# Designing a minibinder for a Pseudomonas GNAT family N-acetyltransferase

Target sequence: MHNGGGMLAIRPVEATDWQSYRDLRLRALRDSQEAFASTHERESGRDDDDWRTRVSAVASSSIAQAFFAHLNNEACGLVWCKASDVEPGVVEIFQMWVAPDARGIGAGSALLERAIKWAEDHGAARVRLGVTIADSPAMNLYKASGFHEVGAPEPLREDSALMSQSMELNLGPRPARKDARG

Starting binder: DFREDLEKDFLEFLRKLRKMGVRIREENREELWELFVEFLRERGSFNEDERERIRTIFLQLFLIMYAQ

Predicted starting complex, target first:
Amino acid sequence: MHNGGGMLAIRPVEATDWQSYRDLRLRALRDSQEAFASTHERESGRDDDDWRTRVSAVASSSIAQAFFAHLNNEACGLVWCKASDVEPGVVEIFQMWVAPDARGIGAGSALLERAIKWAEDHGAARVRLGVTIADSPAMNLYKASGFHEVGAPEPLREDSALMSQSMELNLGPRPARKDARG
Amino acid sequence: DFREDLEKDFLEFLRKLRKMGVRIREENREELWELFVEFLRERGSFNEDERERIRTIFLQLFLIMYAQ
């Protein structure tokens, strides 16, 4: 008996994934441009060496990590996380995206959970992200995961009427989400 | 591990700059590189024979931290 059902897997981006990463990132910027501060025009001009360097850098880093979501071995989502350059104990999440044909099956939640786990494994007290202020599943996901708004909205881009809201999750002194000790 | 130690130093360097009110921006990357070299020298961690290796890693780390 074979099981051909949809299999969702989250895994680290590796240096050899740079072409898959590029393709998925450019698709995200084209299909969901209001979700990001960067643009398809800006990033589509990068040559192969630029993409390879970016992906190799994150894949070999201990202060940042990127993850793919795969559905049936095809990359369908991504997320980045990195240590804060302002404050120890804070991890920032960005580039969160799931392809439309892979939505509704928990890929976004799985990516977020994996990034939060990375933050926990690195001793973070808080996780921080920015999300576009819009009627969107992303805002609902973050609120349902325990994120709360911090600070005032800021423009998404200098030429955009869209606003971004910073949000934060406390992993605090009584963490509900660390590996519970039995 | 050379890379892990350098990454730890880099993050500490950035936080020190932030405390001092130094802006970290793409247009001053070369000045930040020179400051990083001095930061490593003050700690006894800079080997001139490894300058190009350190610079390559610095540029990668700057790319990671400068916002994707």

All structures and changes in binding described here are predicted, not measured.

## Round 1: Glu7Asn

Problem: How does Glu7Asn, in the binder's first helix, compare with the parent, the best design so far?

Solution: It ranks worse and is dropped. Glu7 hydrogen-bonds to target Ser61 and Ser62, including the Ser62 backbone. The shorter asparagine keeps a bond to Ser62 but loses Ser61, and binder Arg3 loses its bonds to target Ser60. This serine-rich stretch seems to suit glutamate's reach and hydrogen-bond acceptors.

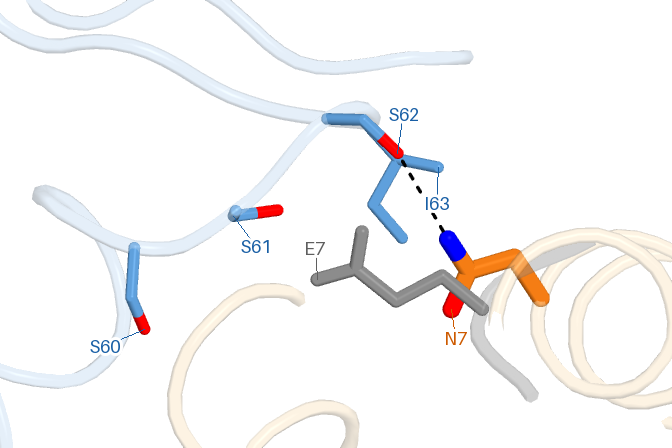
Glu7Asn beside target Ser60 to Ile63, with the old side chain gray, the new one orange and target residues blue. Dashes in these pictures mark polar contacts in a single prediction; the text goes by what most predictions agree on, which may be fewer bonds.

## Round 2: Glu7Leu + Leu63Ile

Problem: What happens with Glu7Leu in the first helix and Leu63Ile in the third?

Solution: The pair ranks worse and is discarded. Leu7 rests against target Ile63, but its side chain cannot hydrogen-bond to the serines. Binder Ile63 keeps target Arg54 and loses Thr53. The binder also shifts position, and this round alone cannot divide the blame.

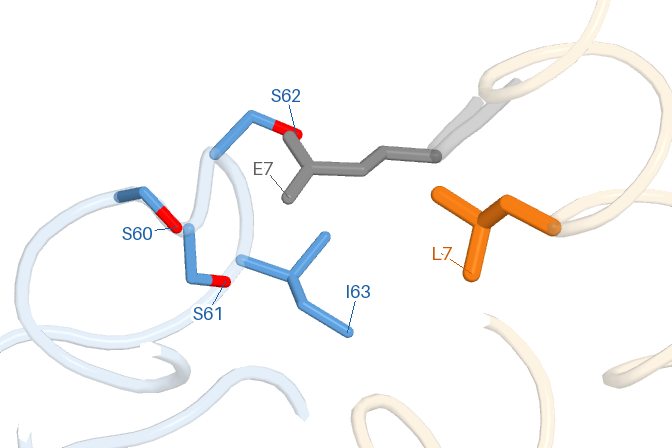
Glu7Leu with target Ser60 to Ile63.

## Round 3: Leu63Ile

Problem: What does Leu63Ile do alone?

Solution: It ranks about the same, so the parent stays. Isoleucine again gives up target Thr53 while lying against Arg54, which apparently suffices. That points to Glu7Leu as the main cost in round 2.

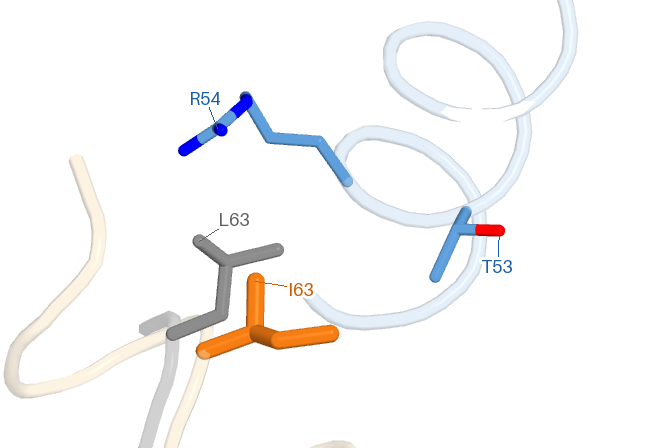
Leu63Ile with target Thr53 and Arg54.

## Round 4: Gln68Arg

Problem: How does Gln68Arg fare at the binder's C-terminus?

Solution: The design ranks better and becomes the parent. Gln68 lies against target Trp80 and Phe94. Arg68 leaves them and makes a backbone hydrogen bond with target Arg25, while binder Ala67 takes up contact with Phe94. The gain may come from this rearranged tail, since no salt bridge appears.

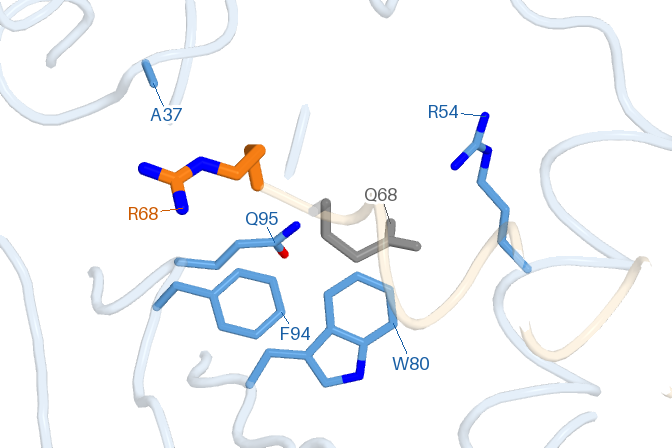
Gln68Arg with target Ala37, Arg54, Trp80, Phe94 and Gln95.

## Round 5: Leu14Arg

Problem: What follows from Leu14Arg in the first helix?

Solution: This ranks better and is carried forward. Leucine touches target Asp85 but offers nothing to its negative charge. Arginine keeps the contact and adds a salt bridge, the likely source of the gain. Another salt bridge appears between binder Glu26 and target Arg42.

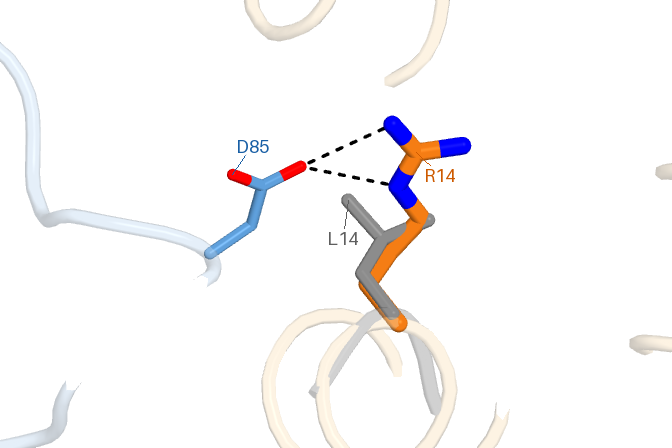
Leu14Arg with target Asp85.

## Round 6: Leu61Tyr + Ile64Phe

Problem: How does the third helix respond to Leu61Tyr + Ile64Phe?

Solution: The variant ranks far worse and is dropped. In the parent, Leu61 meets target Ile63, and Ile64 nestles among target Ala57, Val58, Ala64 and Lys82. The variant cannot be placed reliably on the target. Aromatic rings may crowd this largely nonpolar patch, though neither substitution is tested alone.

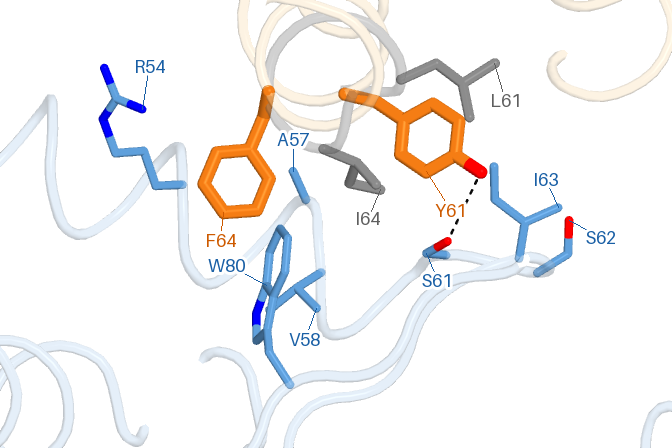
Leu61Tyr + Ile64Phe near target Ala57, Val58, Ile63 and Trp80.

## Round 7: Gln60Ile + Arg68Thr

Problem: Where does Gln60Ile, in the third helix, leave the design when joined by Arg68Thr?

Solution: It ranks far worse, and the parent stands. Gln60 normally touches target Ala57, while Arg68 now hydrogen-bonds with target Arg25 and the Ala37 backbone. The variant's predicted placement is too uncertain to read contacts from. Disturbing the tail is a plausible cause, but Ile60 could also be responsible.

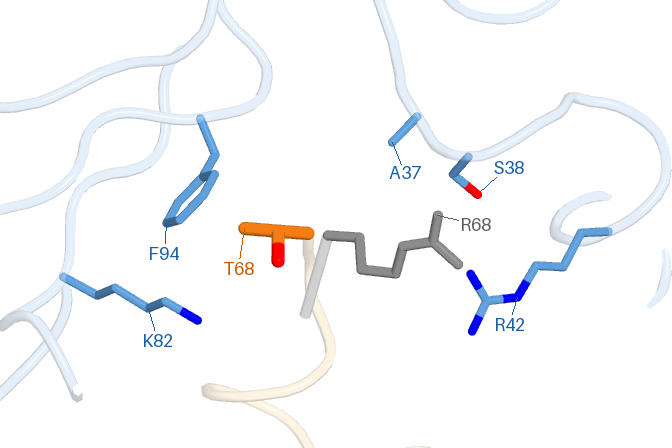
Arg68Thr with target Ala37, Ser38, Arg42, Lys82 and Phe94.

## Round 8: Arg14Lys + Arg15Met

Problem: What comes of Arg14Lys + Arg15Met, neighbors in the first helix?

Solution: Together they rank worse and are set aside. Lys14 preserves the salt bridge to target Asp85. Met15 lies along the target's Asp85 to Pro88 loop but lacks Arg15's hydrogen bond to the Ser84 backbone. Binder Arg3 also lets go of target Ser60. Either loss could matter, and the substitutions' effects cannot be separated.

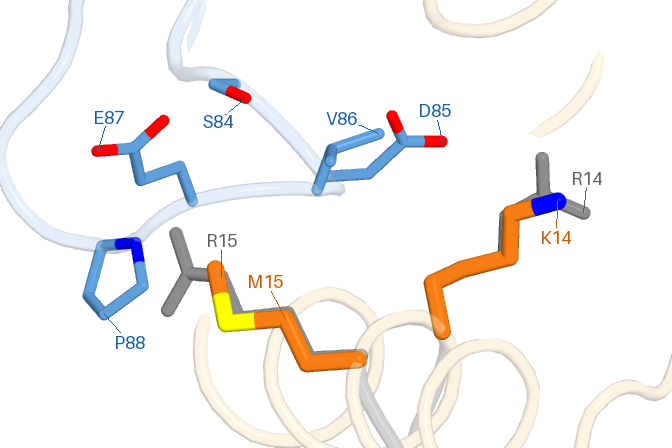
Arg14Lys + Arg15Met with target Ser84 to Pro88.

## Round 9: Leu11Met + Leu63Asp

Problem: How do Leu11Met in the first helix and Leu63Asp in the third perform?

Solution: They rank far worse and are not kept. Met11 retains leucine's contacts with target Ile63 and Asp85 and adds Ala83. Asp63 loses target Thr53 and Arg54 and brings a negative charge near target Asp50. Lost packing and repulsion make the aspartate the likelier culprit.

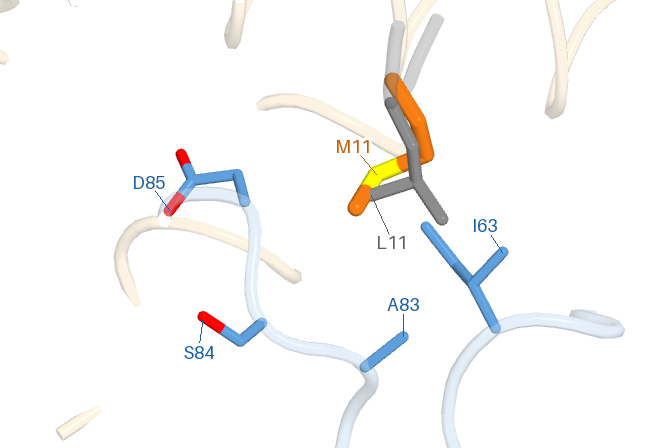
Leu11Met with target Ile63 and Ala83 to Asp85.

## Round 10: Leu63Asn

Problem: What about the uncharged Leu63Asn on its own?

Solution: This ranks far worse, leaving the parent in place. Asparagine only grazes target Thr53 and Arg54, against which leucine sits closely. Since isoleucine is tolerated, the position appears to need a hydrophobic side chain, and repulsion need not be the whole explanation for round 9.

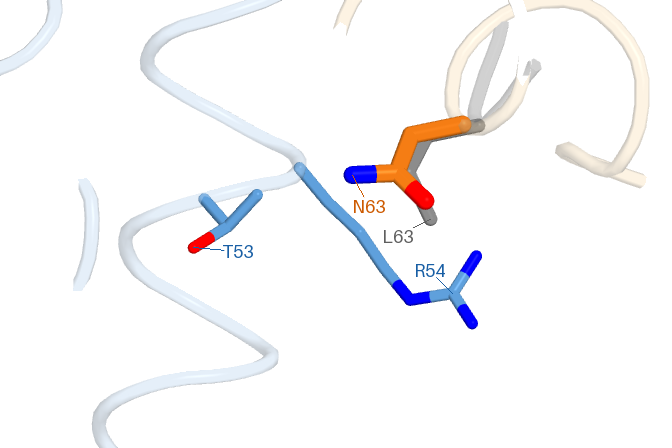
Leu63Asn with target Thr53 and Arg54.

## Round 11: Gln60Asp + Met65Tyr

Problem: What is the effect of Gln60Asp + Met65Tyr in the third helix?

Solution: The combination ranks worse and is dropped. Asp60 keeps the contact with target Ala57. Tyr65 still meets target Asp85, adds Ile63 and hydrogen-bonds to the Ala83 backbone, but Met65's backbone bond to target Lys82 is gone. Binder Arg3 loses a bond to target Ser60, and the Glu26 salt bridge breaks.

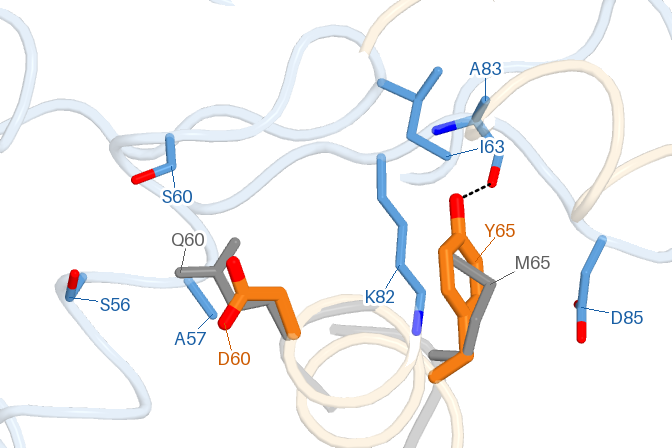
Gln60Asp + Met65Tyr near target Ala57, Ile63, Lys82, Ala83 and Asp85.

## Round 12: Met65Tyr

Problem: How does Met65Tyr behave without Gln60Asp?

Solution: Alone it also ranks worse, so Met65 stays. Tyrosine makes the same contacts as in round 11, with the same losses at binder Arg3 and Glu26. Both Tyr65 and binder Ala67 lack the parent's backbone bonds to target Lys82. The ring may gain its contacts by nudging the binder's end away from that strand.

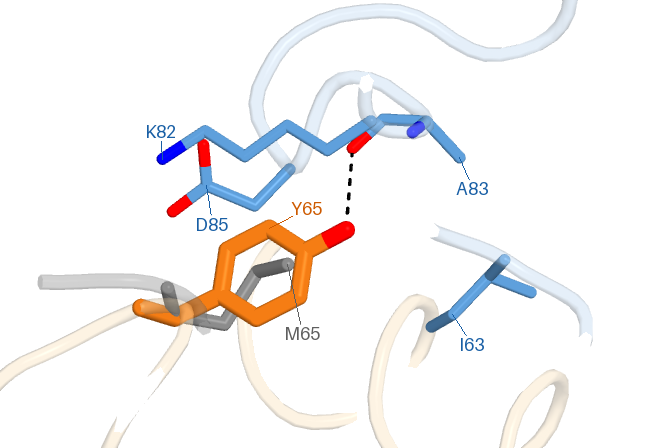
Met65Tyr with target Ile63, Lys82, Ala83 and Asp85.

## Round 13: Asp5Asn

Problem: Does Asp5Asn in the first helix change the ranking?

Solution: The ranking is essentially unchanged, and Asp5 is retained. Neither side chain has a lasting contact with the target, which probably explains why the charge matters so little.

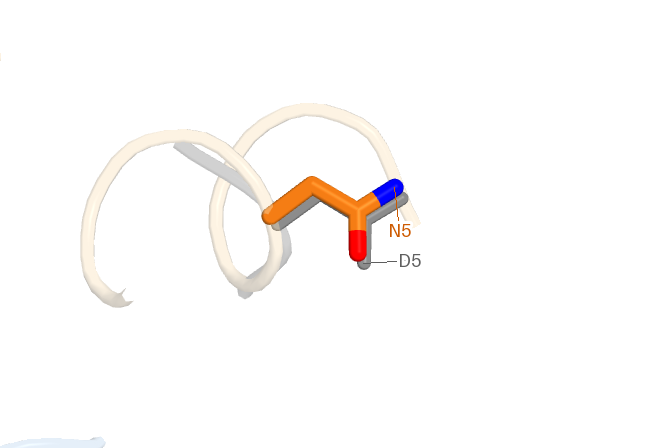
Asp5Asn, with no target residue close enough to draw.

## Round 14: Glu7Ala

Problem: What happens when Glu7Ala trims the side chain to a methyl group?

Solution: The result ranks worse and is discarded. Alanine merely brushes target Ser62 and Ile63, and glutamate's hydrogen bonds vanish. As with asparagine and leucine, losing bonds to the serines is the likely cost.

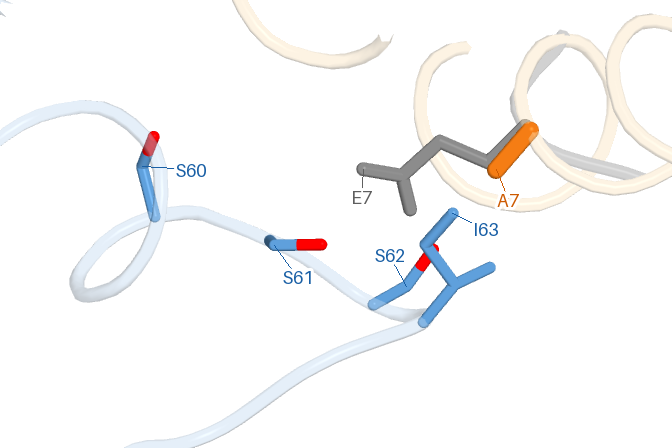
Glu7Ala with target Ser60 to Ile63.

## Round 15: Lys8Gln + Arg15His

Problem: How does the first helix take Lys8Gln + Arg15His?

Solution: The pair ranks better, and both enter the parent. Lys8 has no persistent target contact, and Gln8 only skims target Ile63. His15 keeps arginine's hydrogen bond to the target's Ser84 backbone and its contacts with Asp85, Val86 and Pro88, while adding Glu87. Met15 also reached Glu87 but lacked the bond, so having both may help. Neither substitution can be credited alone.

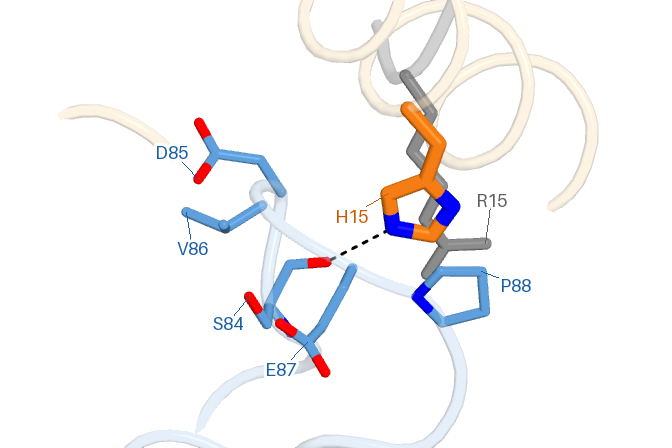
Arg15His with target Ser84 to Pro88.

## Round 16: Ile64Val + Met65Tyr

Problem: What results from Ile64Val + Met65Tyr in the third helix?

Solution: This design ranks far worse and is dropped. No dependable binding position emerges. In the parent, both residues make backbone hydrogen bonds with target Lys82, and Ile64 fills the space by target Ala57, Val58 and Ala64. Tyr65 alone cost less in the previous parent, suggesting that the smaller valine adds to the damage.

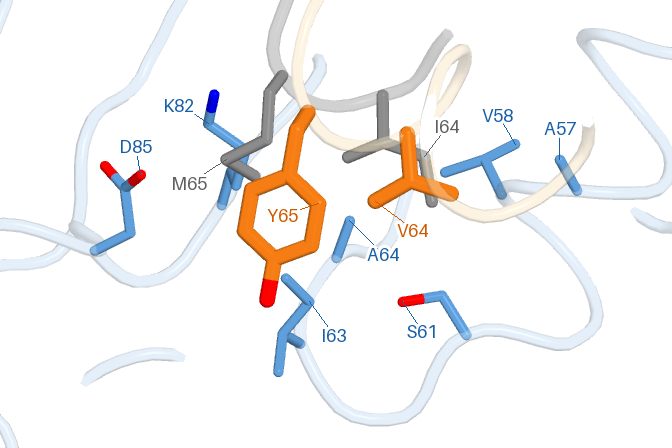
Ile64Val + Met65Tyr near target Ala57, Val58, Ala64, Lys82 and Asp85.

## Round 17: Glu7Lys + Leu11Phe

Problem: How do Glu7Lys + Leu11Phe, a helical turn apart, compare with the parent?

Solution: They rank far worse and are left behind. The variant has no trustworthy modelled position on the target. Lysine cannot accept the hydrogen bonds that glutamate takes from target Ser61 and Ser62, and phenylalanine may crowd Leu11's place against target Ile63 and Ala83. Both explanations remain tentative.

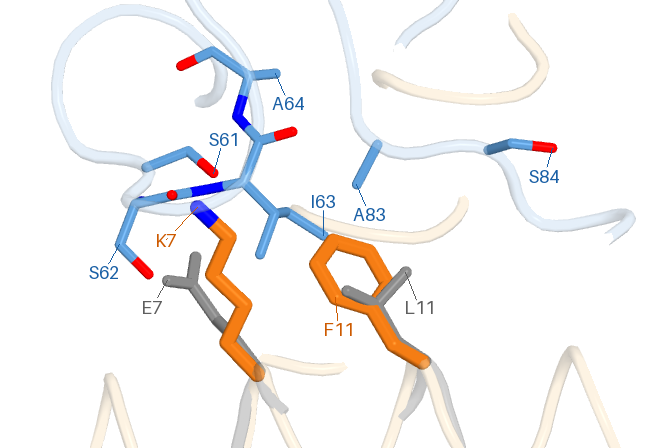
Glu7Lys + Leu11Phe laid onto the parent's pose, with target Ser61 to Ala64, Ala83 and Ser84.

## Round 18: Arg18Asn

Problem: What does Arg18Asn do in the first helix?

Solution: It ranks about level with the parent, which is kept. Asparagine still touches target Val86 but loses the salt bridge to Asp85. Binder Arg14 already pairs with that aspartate, perhaps making Arg18's charge dispensable.

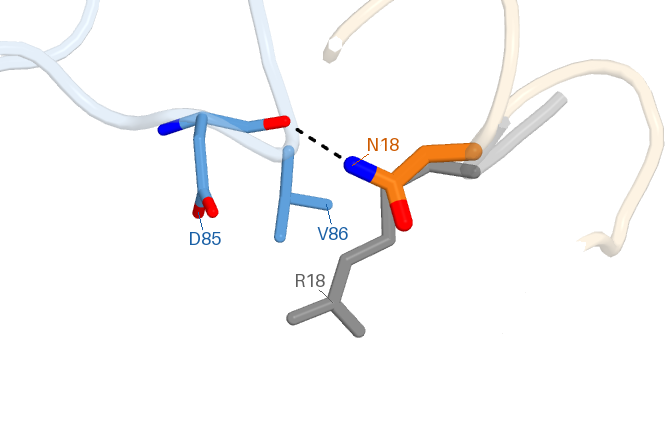
Arg18Asn with target Asp85 and Val86.

## The final design

The best design is the parent from round 15, carrying Lys8Gln + Leu14Arg + Arg15His + Gln68Arg. It ranks far better than the start, and its interface is predicted with confidence.

Final binder: DFREDLEQDFLEFRHKLRKMGVRIREENREELWELFVEFLRERGSFNEDERERIRTIFLQLFLIMYAR

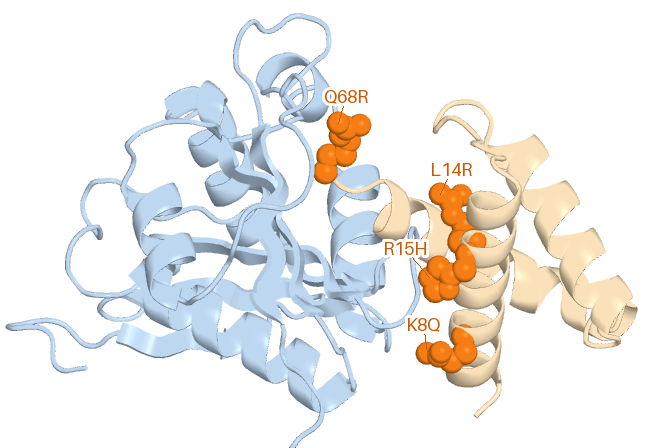
The final complex, with the target pale blue, the binder pale orange and side chains that differ from the start as orange spheres.

## What this target wants from a binder

Along the binder's first helix, the predictions favor polar partners for the target's loops. Keep Glu7 for target Ser61 and Ser62, with Arg3 bonding to Ser60 and Leu11 covering Ile63 and Ala83. Shorter or nonpolar residues at position 7 are best avoided. Position 14 favors arginine opposite target Asp85, and position 15 seems to suit a side chain that can hydrogen-bond to the Ser84 backbone, such as histidine, here paired with Gln8. Positions 5 and 18 tolerate asparagine.

Along the third helix, the predictions favor aliphatic side chains. Position 63 takes leucine or isoleucine against target Arg54; avoid asparagine and probably aspartate. Keep Leu61 against target Ile63 and Ile64 against Ala57 and Val58, although the evidence for both comes from paired substitutions. Position 65 prefers methionine to tyrosine.

At the tail, the predictions favor Arg68, with Ala67 against target Trp80 and Phe94. Avoid added bulk that disturbs the backbone hydrogen bonds to target Lys82, even where it brings new contacts.